The target is a PqqD family protein from Bacillota, possibly a single domain of it: MQLKLKSDLILREVADQHVIVPVGKRVQEVTSIVYISSSAAYLWEYMKNNEFEIDDLVKMIVEHYDGVSEETARKDVEGYIKLLTDNYIIDDGRVRGSVYVRVPKK

The starting design is an 89-residue minibinder: SRILEEARRLARENFDSLLDYVSREGLEDLFVFVIIDASTGELRVVSLDEARRLLEENPDLKKRMKIDLAEIGNKIHVFIFVFKEEDLQ

This is the structural model for those sequences.
Amino acid sequence: MQLKLKSDLILREVADQHVIVPVGKRVQEVTSIVYISSSAAYLWEYMKNNEFEIDDLVKMIVEHYDGVSEETARKDVEGYIKLLTDNYIIDDGRVRGSVYVRVPKK
Amino acid sequence: SRILEEARRLARENFDSLLDYVSREGLEDLFVFVIIDASTGELRVVSLDEARRLLEENPDLKKRMKIDLAEIGNKIHVFIFVFKEEDLQ
Repeated sequence: MQLKLKSDLILREVADQHVIVPVGKRVQEVTSIVYISSSAAYLWEYMKNNEFEIDDLVKMIVEHYDGVSEETARKDVEGYIKLLTDNYIIDDGRVRGSVYVRVPKK
Repeated sequence: SRILEEARRLARENFDSLLDYVSREGLEDLFVFVIIDASTGELRVVSLDEARRLLEENPDLKKRMKIDLAEIGNKIHVFIFVFKEEDLQ
């Protein structure tokens, strides 16, 4: 099954951490700030520009990082996709509910 | 963490209350304040004193900001998304 990321999400470095930062309409959709590892950031760069499957990402990890088994890579990738899905970063029609103060005038 | 949960509660109540809490409890080294332009995603790290000063100099900011907190590494990041007036229409 093909997956893709929501638009208006950018990867930034803040205090030596990789963070996924919403912009534009995503800020108003109550998407939480999510931080990710360096290997997840490597995958993010591909995922931003492509529809993808978990198998694509597993292959990228195994080919890029020495000594990582397919089994370990698959576990890590599945956990990463679950993190993104749970935080409403995957384009699947869901959005997080409102939790914070100070919204645009209404 | 317990500090994160309290910080979230205070931020929902009043951002000034969060700043006062961090200062009163001597927690400045645990917190990172990040100002983010909501339209571009440009960001800068600011000190507690800079954040407080920004609000004092721009009292309308409380109406044009959205706060999100996350524990990243050993620190609590306070992301302050700032909207422009035209973005509120």

The site of interest on the target includes strand residues such as Arg12, Val14, Gln17, Val21 and Tyr35, helical Val27 and Gln28, and a loop running from Val30 to Ile33. At the outset, the model cannot place the binder with confidence. All structures and binding effects here are computed, not measured, and may be mistaken. Each round mutates the parent, the best design so far, and is compared with it.

## Round 1: R8L + E71P

What happens with R8L in the binder's first helix and E71P in its third strand?

Result: Computed binding is about the same, and the parent stays. Leu8 finds no lasting contact, and Pro71 only grazes target Tyr35. Two charges are gone, but neither replacement adds much to an interface.

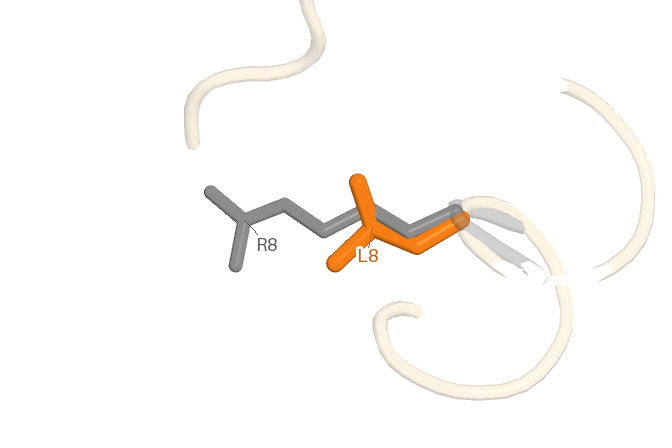
R8L, with the old binder laid onto the new pose and no target residue near enough to draw; in close-ups, old side chains are gray, new ones orange and target residues blue. Each close-up shows one of several predicted models, with close polar atoms joined by dashes; the text counts only contacts that most of the models share.

## Round 2: E13Y + I67Y

How do two tyrosines fare, E13Y in the first helix and I67Y in the third strand?

Result: The pair is less likely to bind, by the model, and is dropped. Tyrosine offers a broad ring and a hydroxyl, but neither design has a reliable pose, so contacts cannot explain the loss.

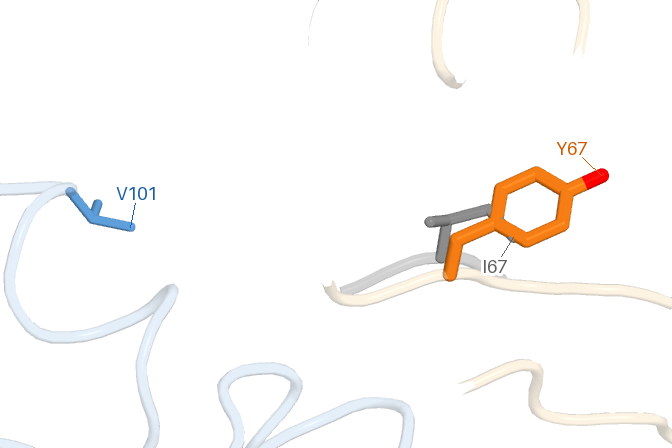
I67Y, shown with target Val101.

## Round 3: K66A

What does K66A do in the third strand?

Result: Computed binding goes down, so Lys66 stays. Alanine removes both a long side chain and a positive charge. With the pose still uncertain, there is no telling which matters.

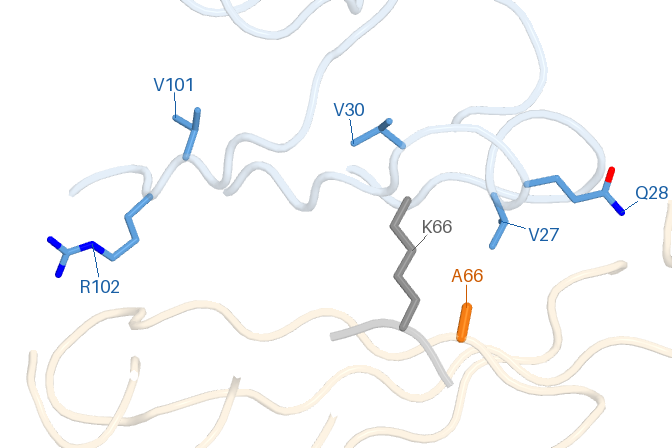
K66A, shown with target Val27, Gln28, Val30, Val101 and Arg102.

## Round 4: M65V + F83L

What about M65V in the third strand, with F83L in a loop near the binder's end?

Result: The prediction hardly moves, and neither mutation is kept. Leu83 rests against target Val27, a reasonable hydrophobic pairing, while Val65 has no consistent partner.

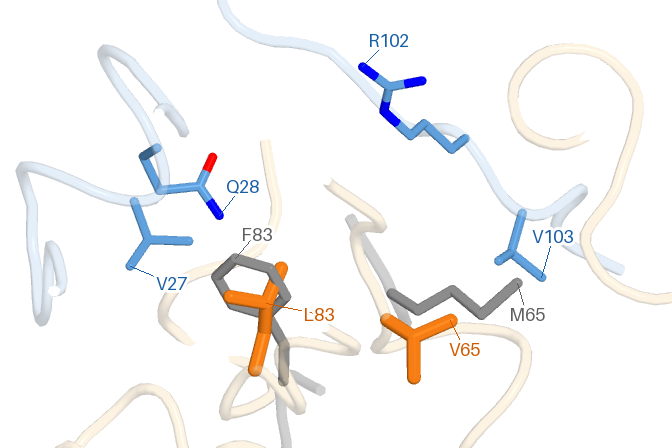
F83L and M65V, shown with target Val27, Gln28, Arg102 and Val103.

## Round 5: D68N

Does D68N, from acid to amide in the third strand, make a difference?

Result: It brings a large predicted gain and becomes the parent. The binder now has a defined pose, with Asn68 against target Ile33. Asparagine is about the size of aspartate but neutral, so it probably costs less to bury beside a hydrophobic side chain.

In this pose, binder Lys66 hydrogen-bonds to the backbone of target Val27 and Val30, and binder Phe81 lies among target Val21, Pro22, Val27 and Ile33.

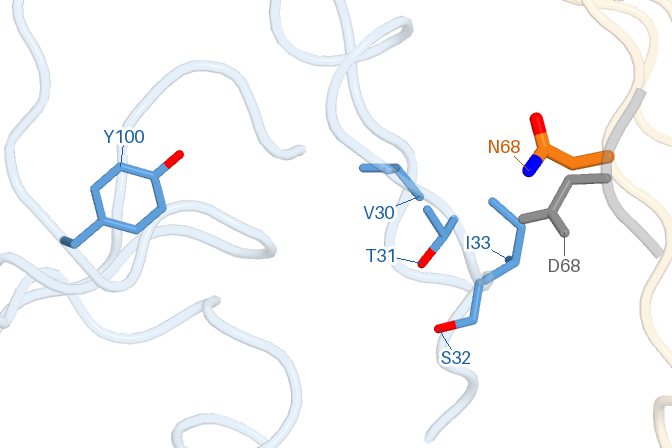
D68N, shown with target Val30, Thr31, Ser32, Ile33 and Tyr100.

## Round 6: H77D + F81N

How does the fourth strand take H77D + F81N?

Result: Computed binding falls sharply, and the pair is discarded. The model can no longer place the binder. His77 only brushes target Val14 and Ala15 in the parent, whereas Phe81 covers four nonpolar residues. A small polar asparagine on that patch is the likelier cause, though the two mutations are not separated.

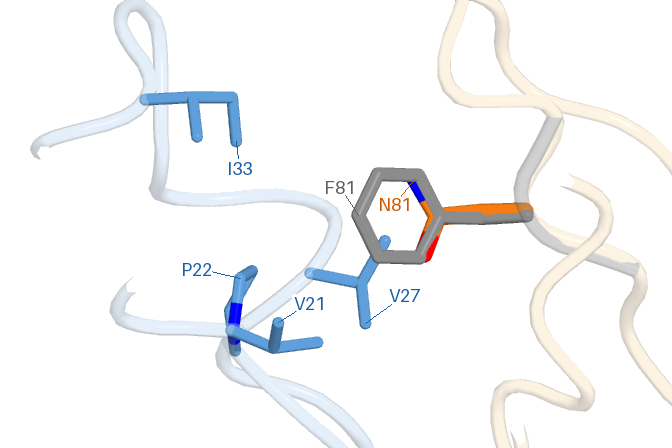
F81N laid onto the parent's pose, with target Val21, Pro22, Val27 and Ile33.

## Round 7: K66W + F81M

What follows from K66W in the third strand and F81M in the fourth?

Result: This variant is far less likely to bind, by the model, and the parent stands. No dependable pose remains. Tryptophan lacks the flexible amine with which Lys66 reaches the backbone of target Val27 and Val30, and methionine lacks the flat ring of Phe81. Either change could be responsible.

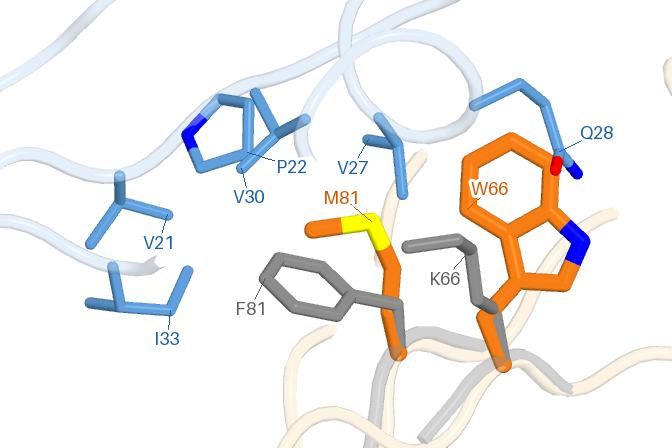
K66W and F81M laid onto the parent's pose, with target Val21, Pro22, Val27, Gln28, Val30 and Ile33.

## Round 8: A70K

What does A70K do, further along the third strand?

Result: The predicted loss is large, so Ala70 stays. Alanine makes only glancing contact with target Ile33. Lysine leans on that residue and hydrogen-bonds to its backbone and to target Ser32, but binder Lys66 loses its packing against target Val27 and Gln28. The new bonds may come at the expense of a better fit nearby.

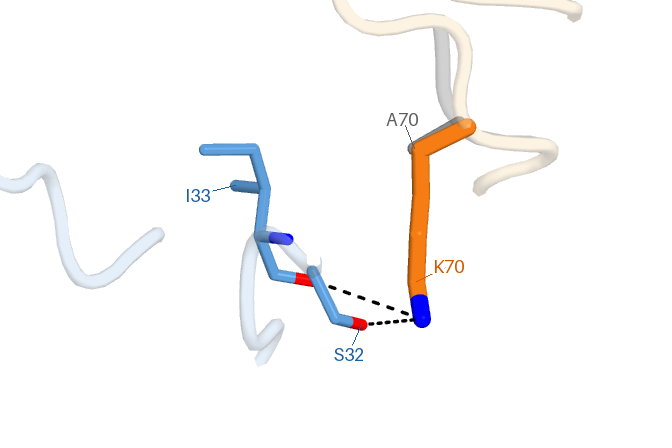
A70K, shown with target Ser32 and Ile33.

## Round 9: G41L

How does G41L fare in the second strand?

Result: The binder is predicted to bind much more weakly, and the mutation is rejected. The backbone of Gly41 hydrogen-bonds to target Arg12; with leucine, the whole pose becomes uncertain. Glycine may allow a close approach or a backbone shape that leucine cannot.

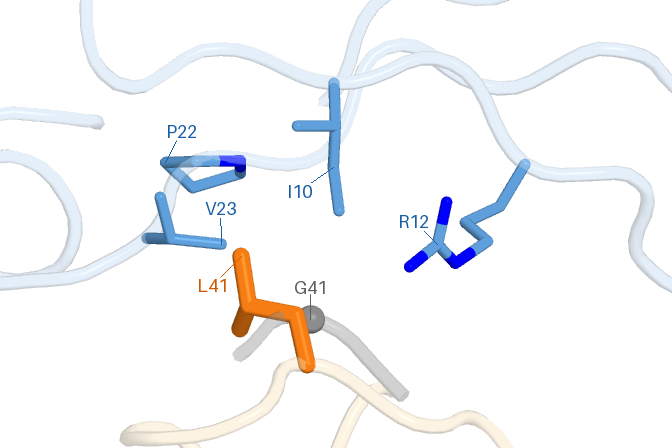
G41L laid onto the parent's pose, with target Ile10, Arg12, Pro22 and Val23.

## Round 10: I72S + F79Y

What comes of two hydroxyls, I72S in the third strand and F79Y in the fourth?

Result: Computed binding goes up, and both pass into the new parent. Ile72 sits against target Gln17 and Tyr35; Ser72 keeps the Tyr35 contact and hydrogen-bonds to Gln17. Phe79 touches target Val19 and Ile33; Tyr79 keeps Ile33 and both packs against and hydrogen-bonds to Tyr35.

Binder Ala70 and His77 also settle against target Tyr35, with His77 adding a hydrogen bond. Polar groups seem well matched to this part of the site, although the credit belongs to the pair.

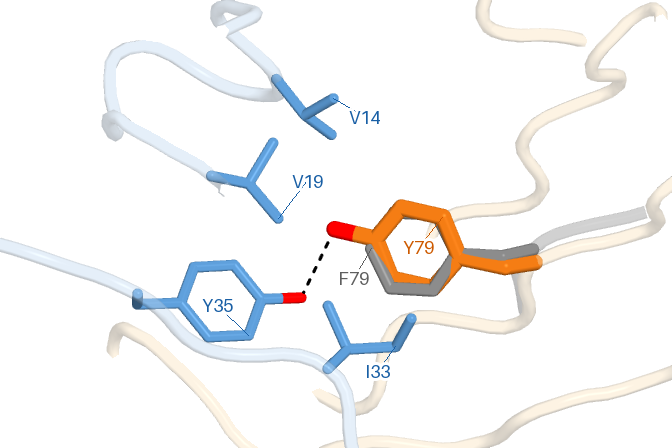
F79Y, shown with target Val14, Val19, Ile33 and Tyr35.

## Round 11: A70K

How does A70K behave on this parent?

Result: Again there is a large predicted loss, and alanine is retained. Ala70 nestles against target Tyr35, while Lys70 merely skims target Ser32 and Asn87. Binder Thr40 gains a backbone hydrogen bond to target Arg12, but three other binder contacts go: Ile36 with target Val21, Asn68 with target Ile33, and the Ser72 bond to target Gln17. On both parents, lysine here appears to disturb the wider interface.

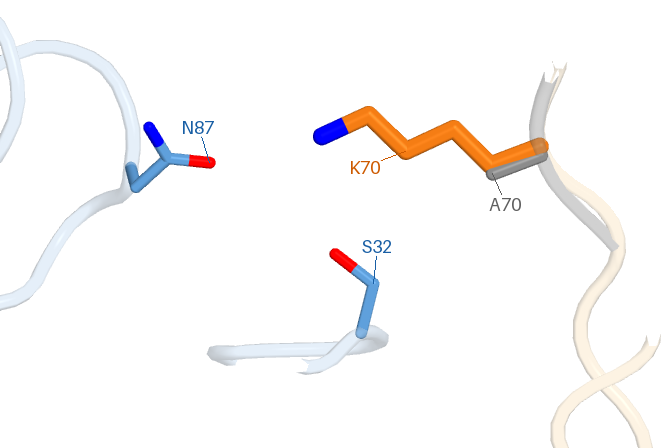
A70K, with the old binder laid onto the new pose, shown with target Ser32 and Asn87.

## Round 12: F81M

What does F81M do on its own?

Result: Computed binding drops steeply, so Phe81 remains. The model loses the pose, and with it the contacts to target Val21, Pro22, Val27 and Ile33. Methionine is hydrophobic too, which suggests that this patch needs the breadth and rigidity of a ring. It also means round 7 cannot be blamed on K66W with any confidence.

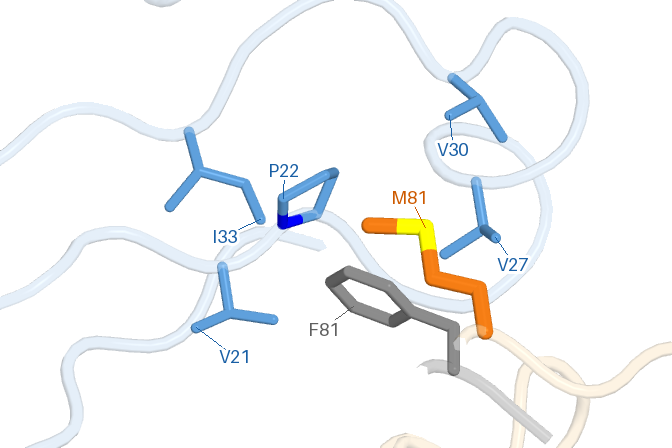
F81M, shown with target Val21, Pro22, Val27, Val30 and Ile33.

## Round 13: E42R + K66L

What about E42R in the second strand, together with K66L?

Result: By the model, binding becomes far less likely, and both are dropped. The binder has no settled position. Glu42 has only a faint contact with target Arg12, though arginine there could bring like charges together. Leucine cannot make the hydrogen bonds from Lys66 to the backbone of target Val27 and Val30. This round alone cannot separate the effects.

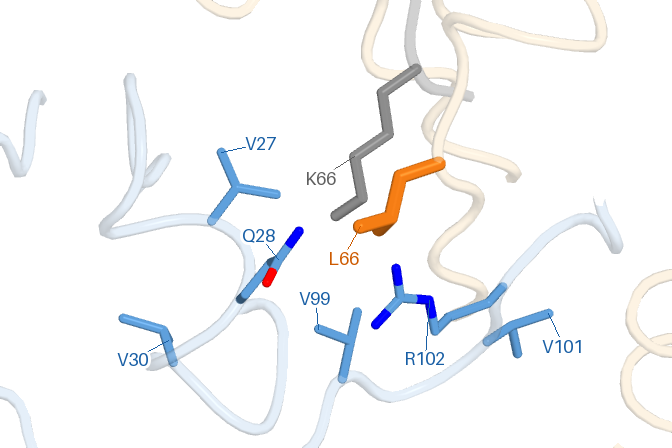
K66L, shown with target Val27, Gln28, Val30, Val99, Val101 and Arg102.

## Round 14: N68Y + H77F

How do the aromatic replacements N68Y + H77F fare in the third and fourth strands?

Result: They give a large predicted loss and are not kept. Tyr68 extends the contact with target Ile33 to Val30 and Thr31, and hydrogen-bonds to the backbone of target Val27 and Val30. Phe77 lies against target Val14 and Ala15, giving up the packing and hydrogen bond of His77 with target Tyr35. That lost bond may matter, or Tyr68 may compete for the backbone groups that binder Lys66 uses.

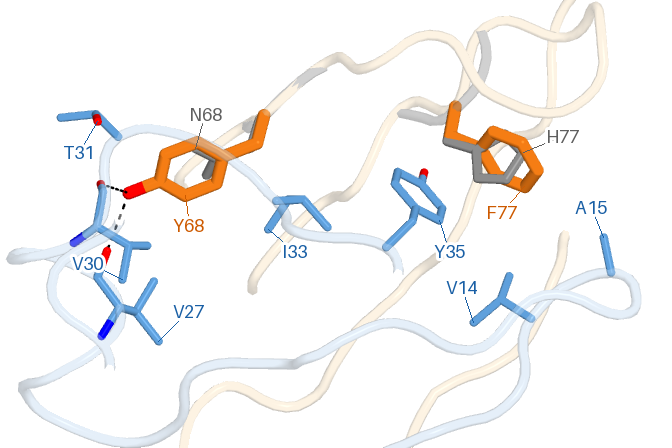
N68Y and H77F, shown with target Val14, Ala15, Val27, Val30, Thr31, Ile33 and Tyr35.

## Round 15: K66G + F81I

What is the effect of K66G + F81I?

Result: Predicted binding is much weaker, and the parent is unchanged. The model finds no trustworthy pose. Glycine has no side chain to reach the backbone of target Val27 and Val30, and branched isoleucine probably covers the nonpolar patch less well than Phe81. Both fit earlier losses, but their shares are unknown.

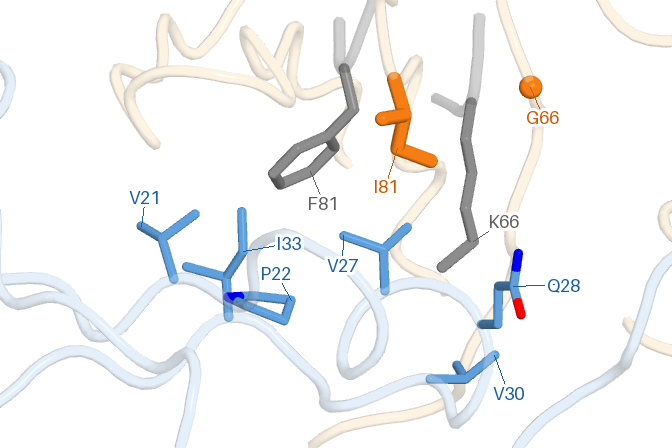
F81I and K66G, shown with target Val21, Pro22, Val27, Gln28, Val30 and Ile33.

## Round 16: L43Y + A70M

What happens with larger side chains, L43Y in the second strand and A70M in the third?

Result: Computed binding goes far down, and the pair is set aside. In the parent, Leu43 fits against target Arg12 and Val14, and Ala70 against target Tyr35. The variant cannot be placed reliably. Crowding at either position is plausible but unproven.

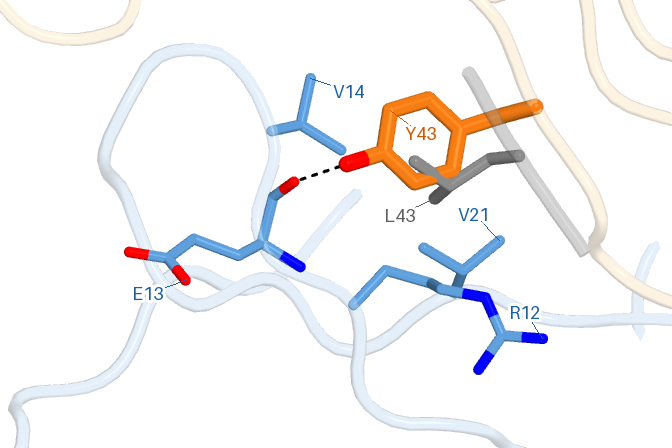
L43Y, shown with target Arg12, Glu13, Val14 and Val21.

## Round 17: V34I

What does V34I, one extra carbon in the first strand, do?

Result: The model predicts a large loss, so the parent keeps valine. Binder Val34 just reaches target Val14, and with isoleucine the pose is no longer confident. The contacts do not explain so strong a response to so small a change.

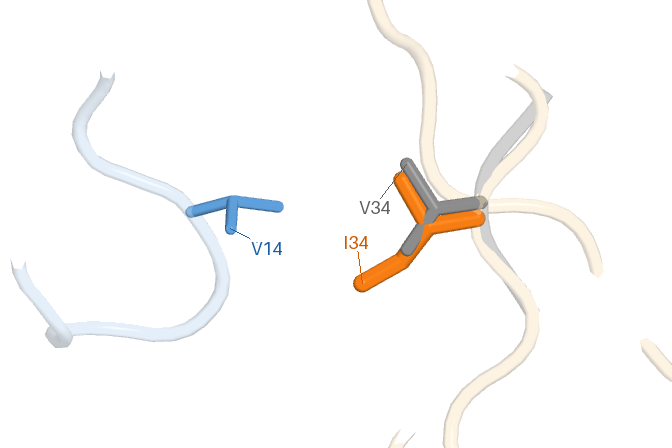
V34I, shown with target Val14.

## Round 18: E42R + A70Q

How does E42R fare when paired with A70Q?

Result: Computed binding is essentially unchanged, and the parent stays. Arg42, like glutamate, hardly meets target Arg12. Gln70 keeps the contact with target Tyr35, lies against target Ile33 and hydrogen-bonds to its backbone. Binder Lys66 gains a bond to the backbone of target Gln28, while binder Asn68 loses its Ile33 contact.

Position 70 can therefore hold a longer neutral side chain, at least in this pairing, so lysine's problem may be its charge. Since Arg42 is tolerated here, K66L becomes the likelier cause in round 13.

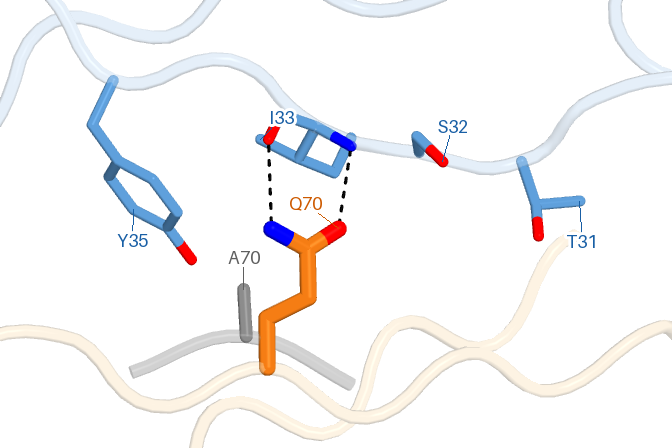
A70Q, shown with target Thr31, Ser32, Ile33 and Tyr35.

## Round 19: V32L + V34I

What does V34I do alongside V32L, its neighbor in the first strand?

Result: The pair is predicted to bind more tightly and becomes the parent. Binder Ile34 now sits firmly against target Val14, and binder Leu32 lightly touches target Val14 and Ala15. Binder Thr40 gains a backbone hydrogen bond to target Arg12.

Because V34I alone is a large predicted loss, its effect depends on position 32. Leucine may help seat the isoleucine, but its light contacts do not explain the reversal, and V32L is never tested alone.

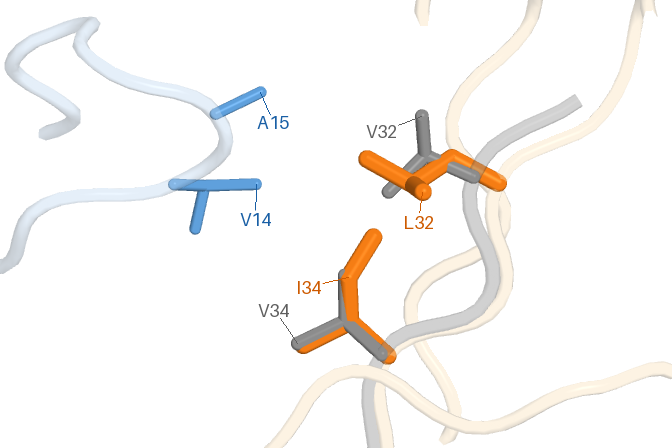
V34I and V32L, shown with target Val14 and Ala15.

## The final design

The best design overall carries V32L + V34I + D68N + I72S + F79Y: SRILEEARRLARENFDSLLDYVSREGLEDLFLFIIIDASTGELRVVSLDEARRLLEENPDLKKRMKINLAESGNKIHVYIFVFKEEDLQ

It has a confidently predicted interface and is far more likely to bind than the start, by the model.

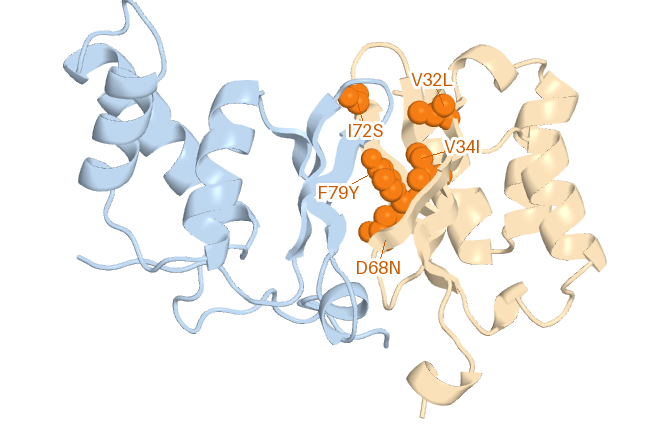
The final complex, with the target pale blue, the binder pale orange and side chains that differ from the start as orange spheres.

## What this target wants

The predictions favor a binder whose strands cover the target's nonpolar patches and place hydrogen-bonding groups around them. Binder Phe81 supplies a ring against target Pro22, Val27 and Ile33, with Phe83 beside it on target Val27 and Gln28. Binder Lys66 supplies a long hydrogen-bond donor for the backbone of target Val27 and Val30. At binder position 68, next to target Ile33, neutral asparagine is strongly preferred to aspartate.

Around target Tyr35, the model favors side chains that both pack and hydrogen-bond: binder His77 and Tyr79 bond to the tyrosine itself, and Ser72 to target Gln17. Alanine suits binder position 70, and glutamine appears tolerable.

Target Val14 and Val21 take aliphatic partners: binder Ile34 and Leu43 for the first, and Ile36 for the second, with Ile34 favored only alongside Leu32. The binder's backbone contributes too, with Thr40 and Gly41 bonding to target Arg12, and Ala38 to the backbone of target Gly24.

The predictions argue against giving up the binder's ring at 81 or its lysine at 66, and against leucine at 41 or lysine at 70. Extra contacts at one position are no guarantee of a predicted gain, especially when they displace contacts elsewhere.